The target was the response regulator receiver protein from Rhizobium.

Target sequence: MPPDLRILIVEDEFFIATDLAQTLRDEGYAVAGPVPSVGEALMLIDEGTVAAAVLDIHLNDEHSYPVADHLARLGIPFLFLTSYVEADLPERFKNRPLISKLANVQAVVVVLQAFLT

Starting nanobody (both chains numbered sequentially, without antibody numbering): QVQLVESGGGLVQAGGSLRLSCAASGSISSFKLVGWYRQAPGKQRELVAAINNRGGIYYADSVKGRFTLSRDNAKNTVYLQMNSLKPEDTAVYYCNVYSRGNYWGQGTQVTVSS

Computed backbone of the complex, before any changes:
Amino acid sequence: MPPDLRILIVEDEFFIATDLAQTLRDEGYAVAGPVPSVGEALMLIDEGTVAAAVLDIHLNDEHSYPVADHLARLGIPFLFLTSYVEADLPERFKNRPLISKLANVQAVVVVLQAFLT
Amino acid sequence: QVQLVESGGGLVQAGGSLRLSCAASGSISSFKLVGWYRQAPGKQRELVAAINNRGGIYYADSVKGRFTLSRDNAKNTVYLQMNSLKPEDTAVYYCNVYSRGNYWGQGTQVTVSS
Repeated sequence: MPPDLRILIVEDEFFIATDLAQTLRDEGYAVAGPVPSVGEALMLIDEGTVAAAVLDIHLNDEHSYPVADHLARLGIPFLFLTSYVEADLPERFKNRPLISKLANVQAVVVVLQAFLT
Repeated sequence: QVQLVESGGGLVQAGGSLRLSCAASGSISSFKLVGWYRQAPGKQRELVAAINNRGGIYYADSVKGRFTLSRDNAKNTVYLQMNSLKPEDTAVYYCNVYSRGNYWGQGTQVTVSS
């Protein structure tokens, strides 16, 4: 595998984003971002080094669904973070892993390990 | 295609135990991630327990120490042993398998009465 492949983190809450990024780095992953917006996420994906992504469903006043759609088109695996009731997730994403933002960050690590093997 | 069939749900008193089973049509040793999710009415779906193909295991803090995830490759089945059940554990439990695709069972209801 190319050694420069990165995990994209799309999360607008600084504390959560920083903690997740550090945890992934401690596990030996390179991190793209974290970035707080759809636009910035799409720019990073188009650089071509993203191997998997962790997406907060809600980013300020927008959903991350355009990022998820782009990742799906590229065949890049991803999971969603949520602090909301499940009713927010569109049908086309019901089969993606979904983790509570308040859950232990190790849940994210376990899922990402499965993506990258 | 992978097909998943959950069983073992039901009604149990608080403090009791249930063992959920998920029988898979493919070999479970070849799956990248196997896990259990739960969803109470009007609540978000949450990952309860998962095991990946590299030995990584996750339990949600709300169930750690009470729930145990295991596999039986001979029976092609994944289990969730749920002990010391609480009313808060009441939910529909879904088996989930990630491999080349992402597959879900139909769900099994667990109801814990006080």

All structures and binding effects described here came from computational prediction, and none was measured.

The first variant changed the nanobody's Tyr98 to Ser in CDR3, removing a ring that lay against the target's helical residues Ala114 and Phe115. It came out behind the starting design in the prediction, and no reliable bound arrangement emerged. Serine was probably too small and polar to cover that hydrophobic patch. The starting design remained the template.

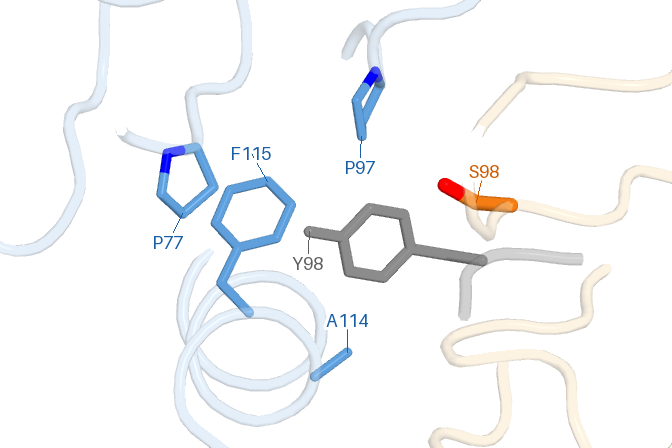
Tyr98 to Ser near target Pro97, Ala114 and Phe115, with the old side chain in gray, the new one in orange and target residues in blue. In every panel, a dashed line is a polar contact in that particular model; the text goes by what most predictions agree on, which may be fewer bonds.

In CDR2, the replacement of Gly56 to Lys added a long side chain where the binder had only grazed target Val110 and Gln113. Computed binding went up sharply, and this variant became the template. Lys56 lay along target Val109, Val110 and Gln113 and hydrogen-bonded to Gln106. Elsewhere, binder Leu47 picked up target Ile99, and binder Tyr58 reached Gln106. Lysine likely suited the site because its hydrocarbon stem could cover the valines while its amine met a polar partner.

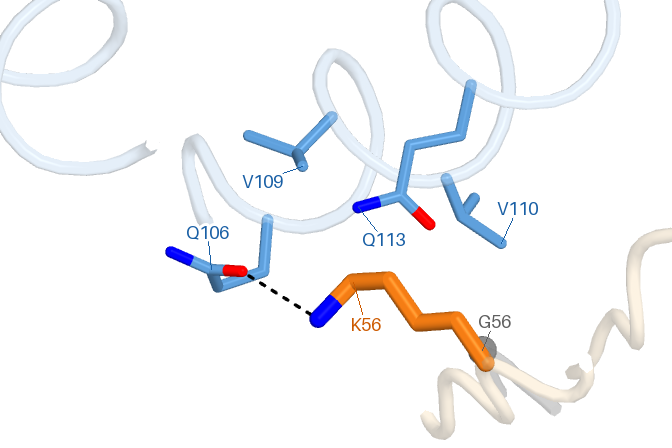
Gly56 to Lys, shown with target Gln106, Val109, Val110 and Gln113.

Two replacements came together next: Arg54 to Trp in CDR2 and Asn102 to Asp in CDR3. In the template, Arg54 only brushed target Gln113, while Asn102 rested on target Asn95 and hydrogen-bonded to its backbone. The modelled interface improved, and both were carried forward.

Trp54 packed against target Gln113 and Thr117 and formed a hydrogen bond to the Gln113 backbone. Asp102 gave up Asn95 and sat against target Pro97, while binder Trp104 gained a bond to the Asn95 backbone. Binder Leu33 added a contact with Val110, and Leu47 lost its contact with Ile99. The broad indole, with its hydrogen-bond donor, plausibly fitted the end of the target helix well, but neither replacement was tried alone, so the credit belonged to the pair.

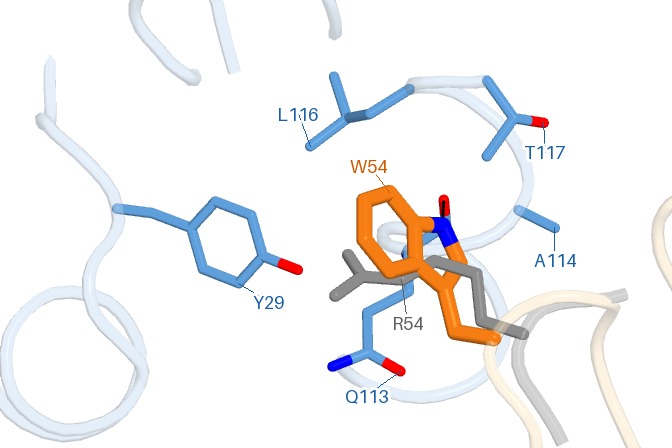
Arg54 to Trp beside target Gln113, Ala114, Leu116 and Thr117.

Ser99 to Asp placed a negative charge at a CDR3 position that had no persistent contact with the target. This was expected to hurt, and the template kept its serine. The aspartate made no lasting contact either, so the contacts did not explain the result.

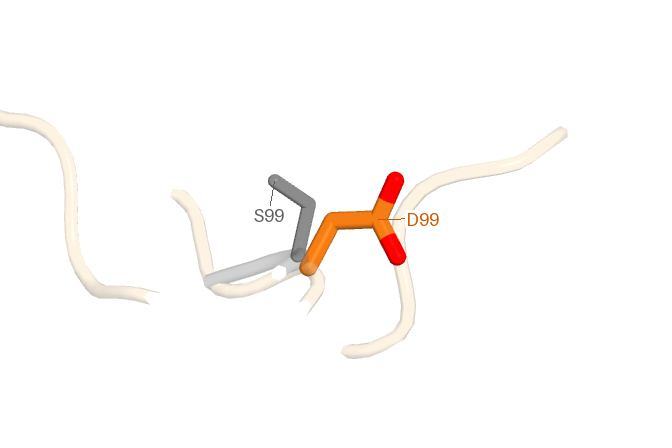
Ser99 to Asp, with no target residue near enough to be drawn.

Binder Tyr58, in CDR2, lay across target Gln106, Ala107 and Val110, and one variant took Tyr58 to Ser. The modelled interface deteriorated severely, to the point that the nanobody could not be placed with confidence. Serine kept a hydroxyl but lacked the ring, which suggested that the ring's reach and flat surface mattered on this part of the helix.

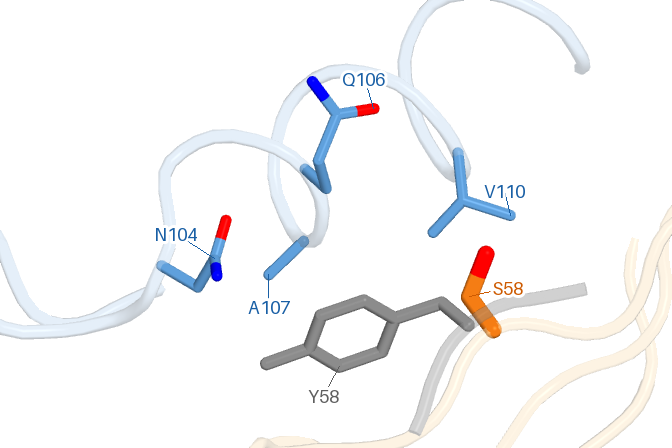
Tyr58 to Ser, overlaid on the template's pose, with target Gln106, Ala107 and Val110.

Another variant combined Asn52 to Val with Tyr58 to His, both in CDR2. Asn52 had packed on target Val110 and hydrogen-bonded to both its backbone and Gln113, and Tyr58 had covered the neighboring stretch of helix. The pair came out far behind in the prediction, with no dependable binding geometry. Valine's side chain could not supply asparagine's hydrogen bonds, and histidine offered a smaller, more polar ring. Either could have been responsible.

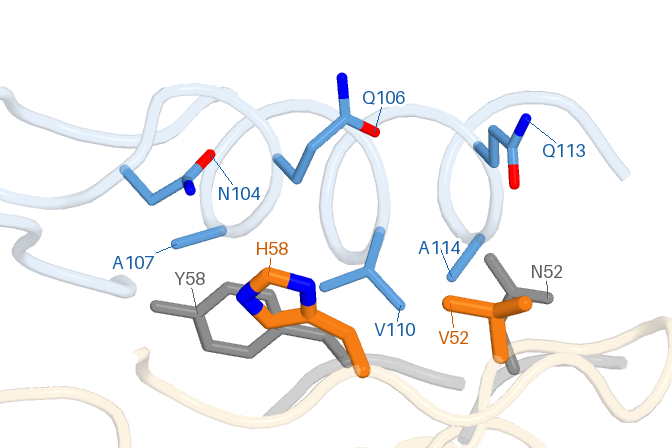
Asn52 to Val and Tyr58 to His, overlaid on the template's pose, with target Gln106, Ala107, Val110 and Gln113.

Asn53 to Asp was then paired with Tyr58 to Phe. Binder Asn53, also in CDR2, rested against target Thr117, and Tyr58 still had its contacts with Gln106, Ala107 and Val110. Computed binding went down steeply, and the position of the nanobody became uncertain. Both replacements nearly preserved shape, so the cause may have been the new negative charge near the target's C-terminal end, the missing tyrosine hydroxyl, or both. This variant could not show whether phenylalanine alone would have been tolerated.

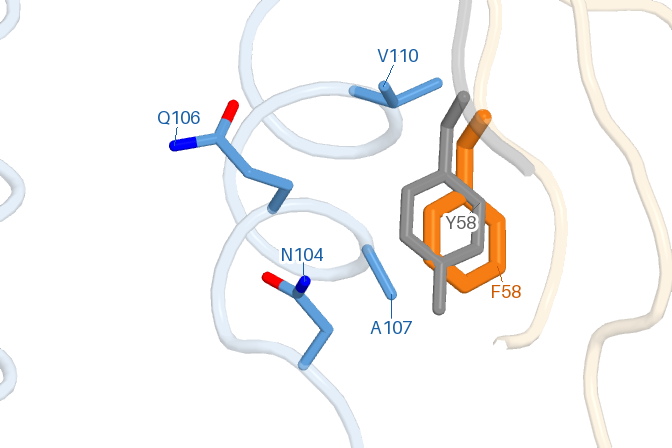
Tyr58 to Phe among target Asn104, Gln106, Ala107 and Val110.

Leu33 to Phe in CDR1 was tried with Asn52 to Gly. The leucine sat on a hydrophobic patch formed by target Val110, Val111 and Ala114, and the asparagine supplied the hydrogen bonds to Val110 and Gln113. Together they were expected to hurt badly, and no convincing complex was predicted. Phenylalanine may have crowded a space that leucine already filled, while glycine removed the bonding side chain altogether. Their effects could not be separated.

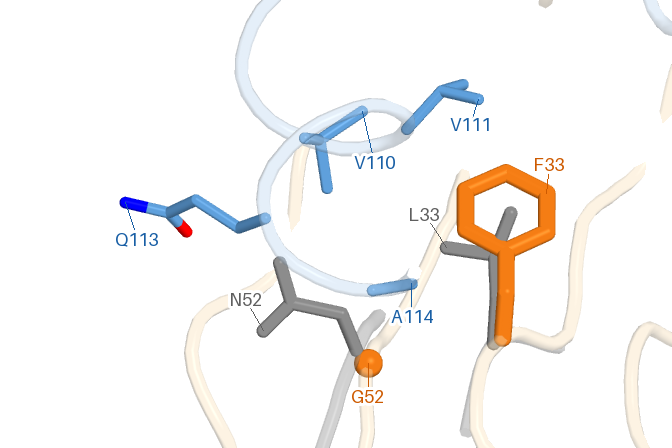
Leu33 to Phe and Asn52 to Gly, overlaid on the template's pose, with target Val110, Val111, Gln113 and Ala114.

Tyr58 to Leu, made on its own, offered an aliphatic side chain to target Gln106, Ala107 and Val110 in place of the aromatic one. This variant finished well behind the template in the prediction and had no trustworthy docked structure. Taken with the serine result, it suggested that hydrophobicity was not enough and that the site favored tyrosine's length and flat shape, perhaps along with its hydroxyl.

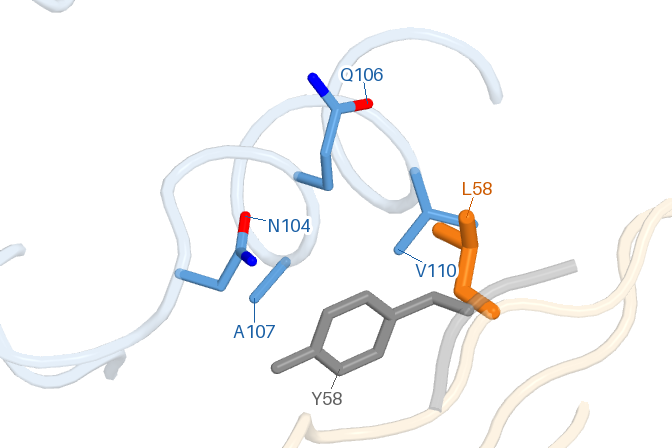
Tyr58 to Leu, overlaid on the template's pose, with target Gln106, Ala107 and Val110.

With Lys56 to Leu, the binder exchanged the residue that bonded to target Gln106 and lay along Val109, Val110 and Gln113 for a shorter, nonpolar one. Computed binding went down by a large margin. Leu56 still packed on both valines but engaged neither glutamine, and binder Trp54 lost its hydrogen bond to the Gln113 backbone. Covering the valines therefore seemed to be only part of lysine's contribution, with its reach and polar tip supplying the rest.

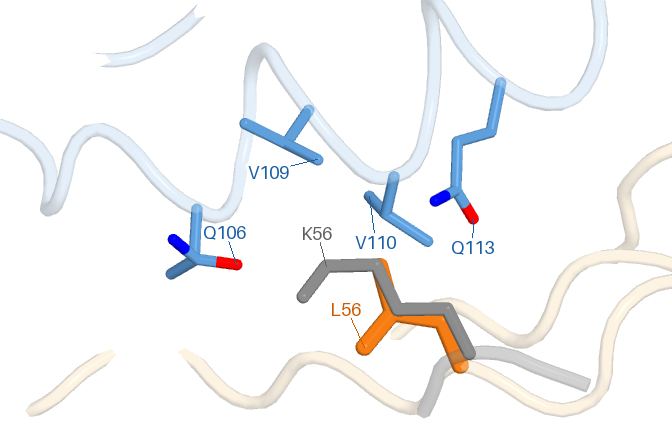
Lys56 to Leu, shown with target Gln106, Val109, Val110 and Gln113.

Lys56 to Arg and Tyr58 to Ser together altered two binder residues that both touched target Gln106 and Val110. The modelled interface deteriorated greatly, leaving no well-defined binding mode. Serine at 58 had already produced such a loss alone, so little could be learned about arginine at 56, except that it did not compensate.

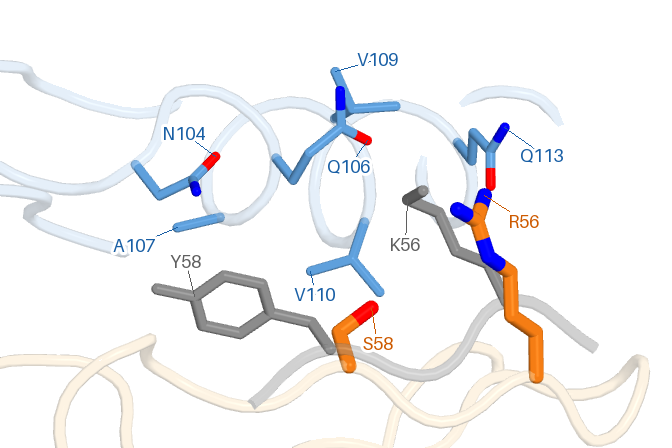
Lys56 to Arg and Tyr58 to Ser, overlaid on the template's pose, with target Gln106, Ala107, Val109, Val110 and Gln113.

Leu33 to Phe appeared again, this time with Ala50 to Glu in CDR2. Both original binder residues touched target Val110, and Leu33 also covered Val111 and Ala114. The combination came out a long way behind in the prediction, and the nanobody found no settled placement. Two larger side chains may have overfilled the space around Val110, and burying a carboxylate against valine would likely have been costly. Neither replacement was isolated.

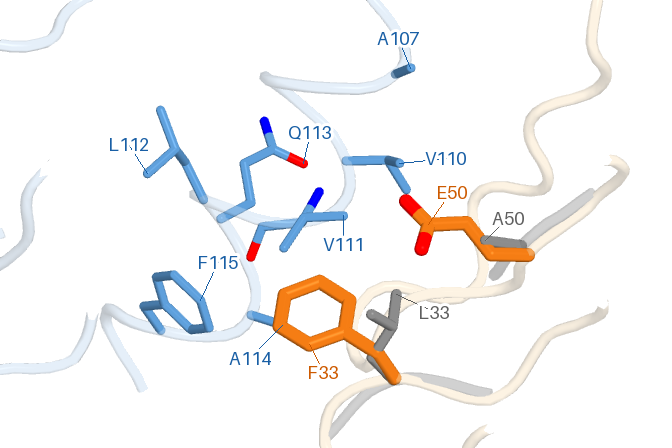
Leu33 to Phe and Ala50 to Glu, overlaid on the template's pose, with target Ala107, Val110, Val111 and Ala114.

A further variant joined Ala50 to Ser, at the binder's contact with target Val110, with Tyr98 to Leu, at its contact with Ala114 and Phe115. A large drop in computed binding followed, and the predicted complex was unreliable. Serine put a hydroxyl against a nonpolar surface, and leucine removed the ring next to Phe115. The latter fitted the earlier result for serine at 98, although the loss here could not be assigned to one position.

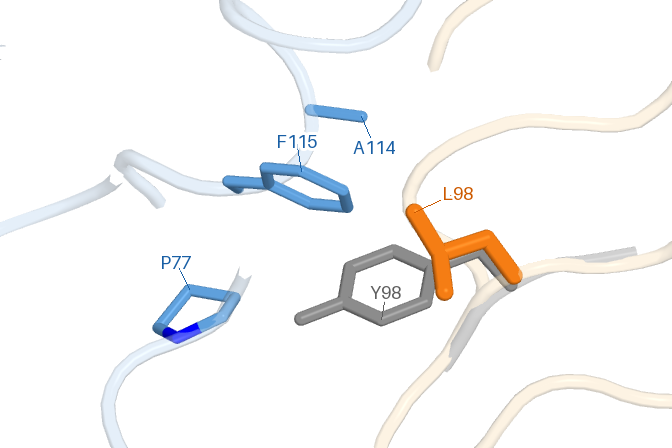
Tyr98 to Leu, overlaid on the template's pose, with target Pro77, Ala114 and Phe115.

Ala50 to Pro changed only the small binder residue facing target Val110. It was expected to hurt considerably, and no bound orientation could be trusted. Proline lacks a backbone NH and restricts the chain, so it may have distorted the strand leading into CDR2. All three replacements tried here were consistent with a snug site suited to alanine, though only proline was tested alone.

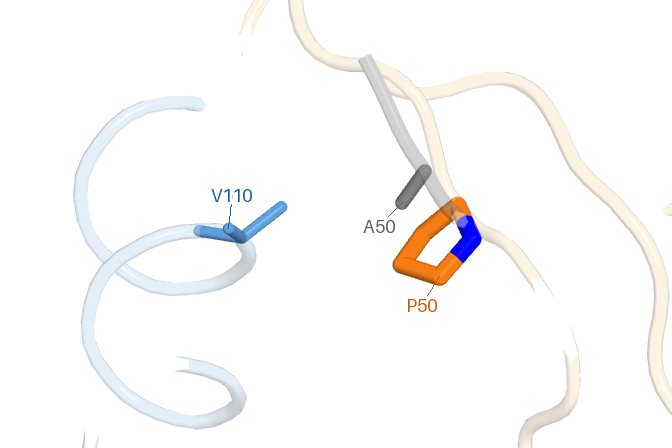
Ala50 to Pro opposite target Val110.

Gly101 to Glu introduced an acidic side chain at a CDR3 position with no consistent target contact. The variant came out ahead in the prediction and became the new template. Glu101 also stayed clear of the target, so direct contacts gave no explanation. An effect on loop shape was possible, but added negative charge was evidently no general rule, given the opposite result for aspartate at 99.

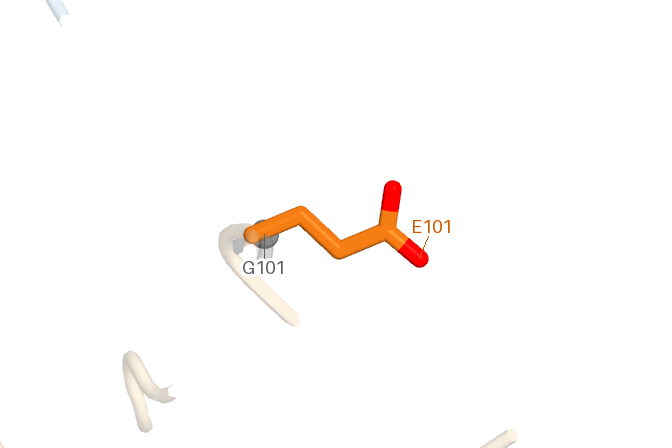
Gly101 to Glu, with no target residue within drawing range.

Next door, Asp102 to Arg reversed the charge of the binder residue resting against target Pro97. The modelled interface deteriorated markedly, and the nanobody's placement was left in doubt. That target loop includes Lys94 and Arg96, so a long, positive side chain may have been repelled or simply too bulky where the compact asparagine and aspartate had both fitted. The template kept Asp102.

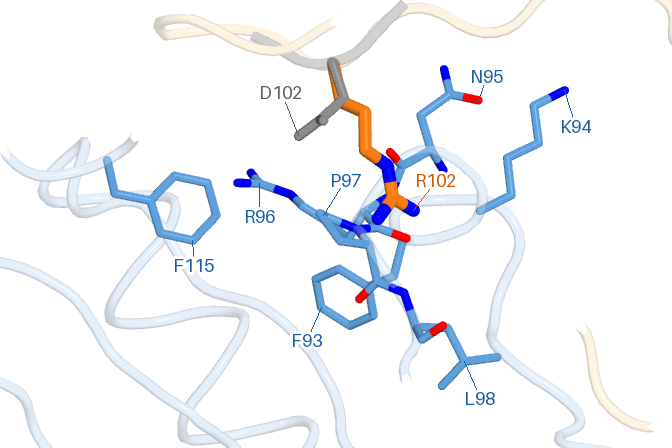
Asp102 to Arg, overlaid on the template's pose, with target Lys94, Asn95, Arg96 and Pro97.

Asn53 to Tyr put a large ring at the binder's contact with target Thr117. Computed binding went down substantially. Tyr53 still packed on Thr117, but binder Lys56 lost its contact with Gln113, and framework Gln44 lost a hydrogen bond to target Ser100. The ring gained no new partner and may have nudged the whole nanobody out of position, so it was not kept.

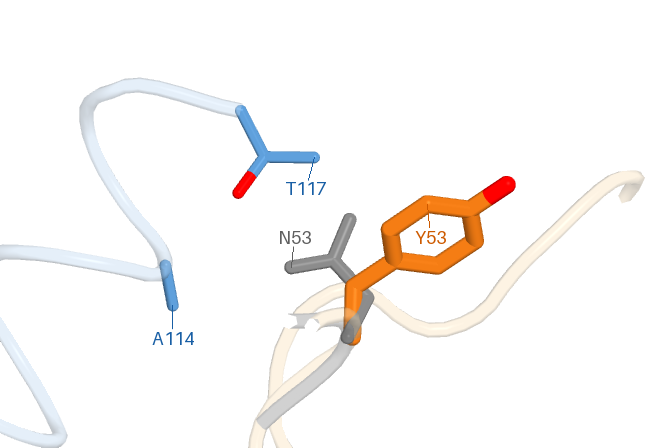
Asn53 to Tyr next to target Ala114 and Thr117.

The best design overall carried Arg54 to Trp, Gly56 to Lys, Gly101 to Glu and Asn102 to Asp. It came out far ahead of the starting nanobody in the prediction, with a confidently modelled interface.

Final sequence: QVQLVESGGGLVQAGGSLRLSCAASGSISSFKLVGWYRQAPGKQRELVAAINNWGKIYYADSVKGRFTLSRDNAKNTVYLQMNSLKPEDTAVYYCNVYSREDYWGQGTQVTVSS

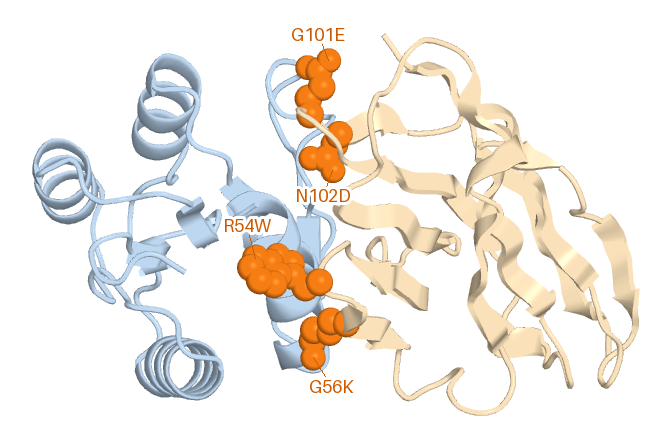
The final complex, with the target in pale blue, the binder in pale orange and the side chains that differ from the start as orange spheres.

Overall, the predictions favored a binder that fitted closely along the target from Gln106 to Thr117, centered on helical Val110. The nonpolar surface there was met by binder Leu33, a small Ala50, and tyrosines at 58 and 98. The polar groups were served by Asn52, which bonded to Gln113 and the Val110 backbone, and by Lys56, whose long stem and polar tip gave the clearest single predicted gain. Near Thr117, the preferred design had a compact, neutral Asn53 beside the broad ring of Trp54. The support for Leu33, Asn52 and Trp54 came only from their contacts and from paired replacements.

Away from the helix, the favored design held the target's Asn95 and Pro97 with binder Trp104 and a short Asp102, and met target residues 82 to 85 and Ser100 with framework Gln44. Glu101 was preferred for reasons the contacts did not reveal. The predictions argued against shrinking either tyrosine, a purely nonpolar side chain at 56, proline at 50, a bulky ring at 53, aspartate at 99 and arginine at 102. Less directly, they also discouraged crowding Val110 or giving up the hydrogen bonds of Asn52.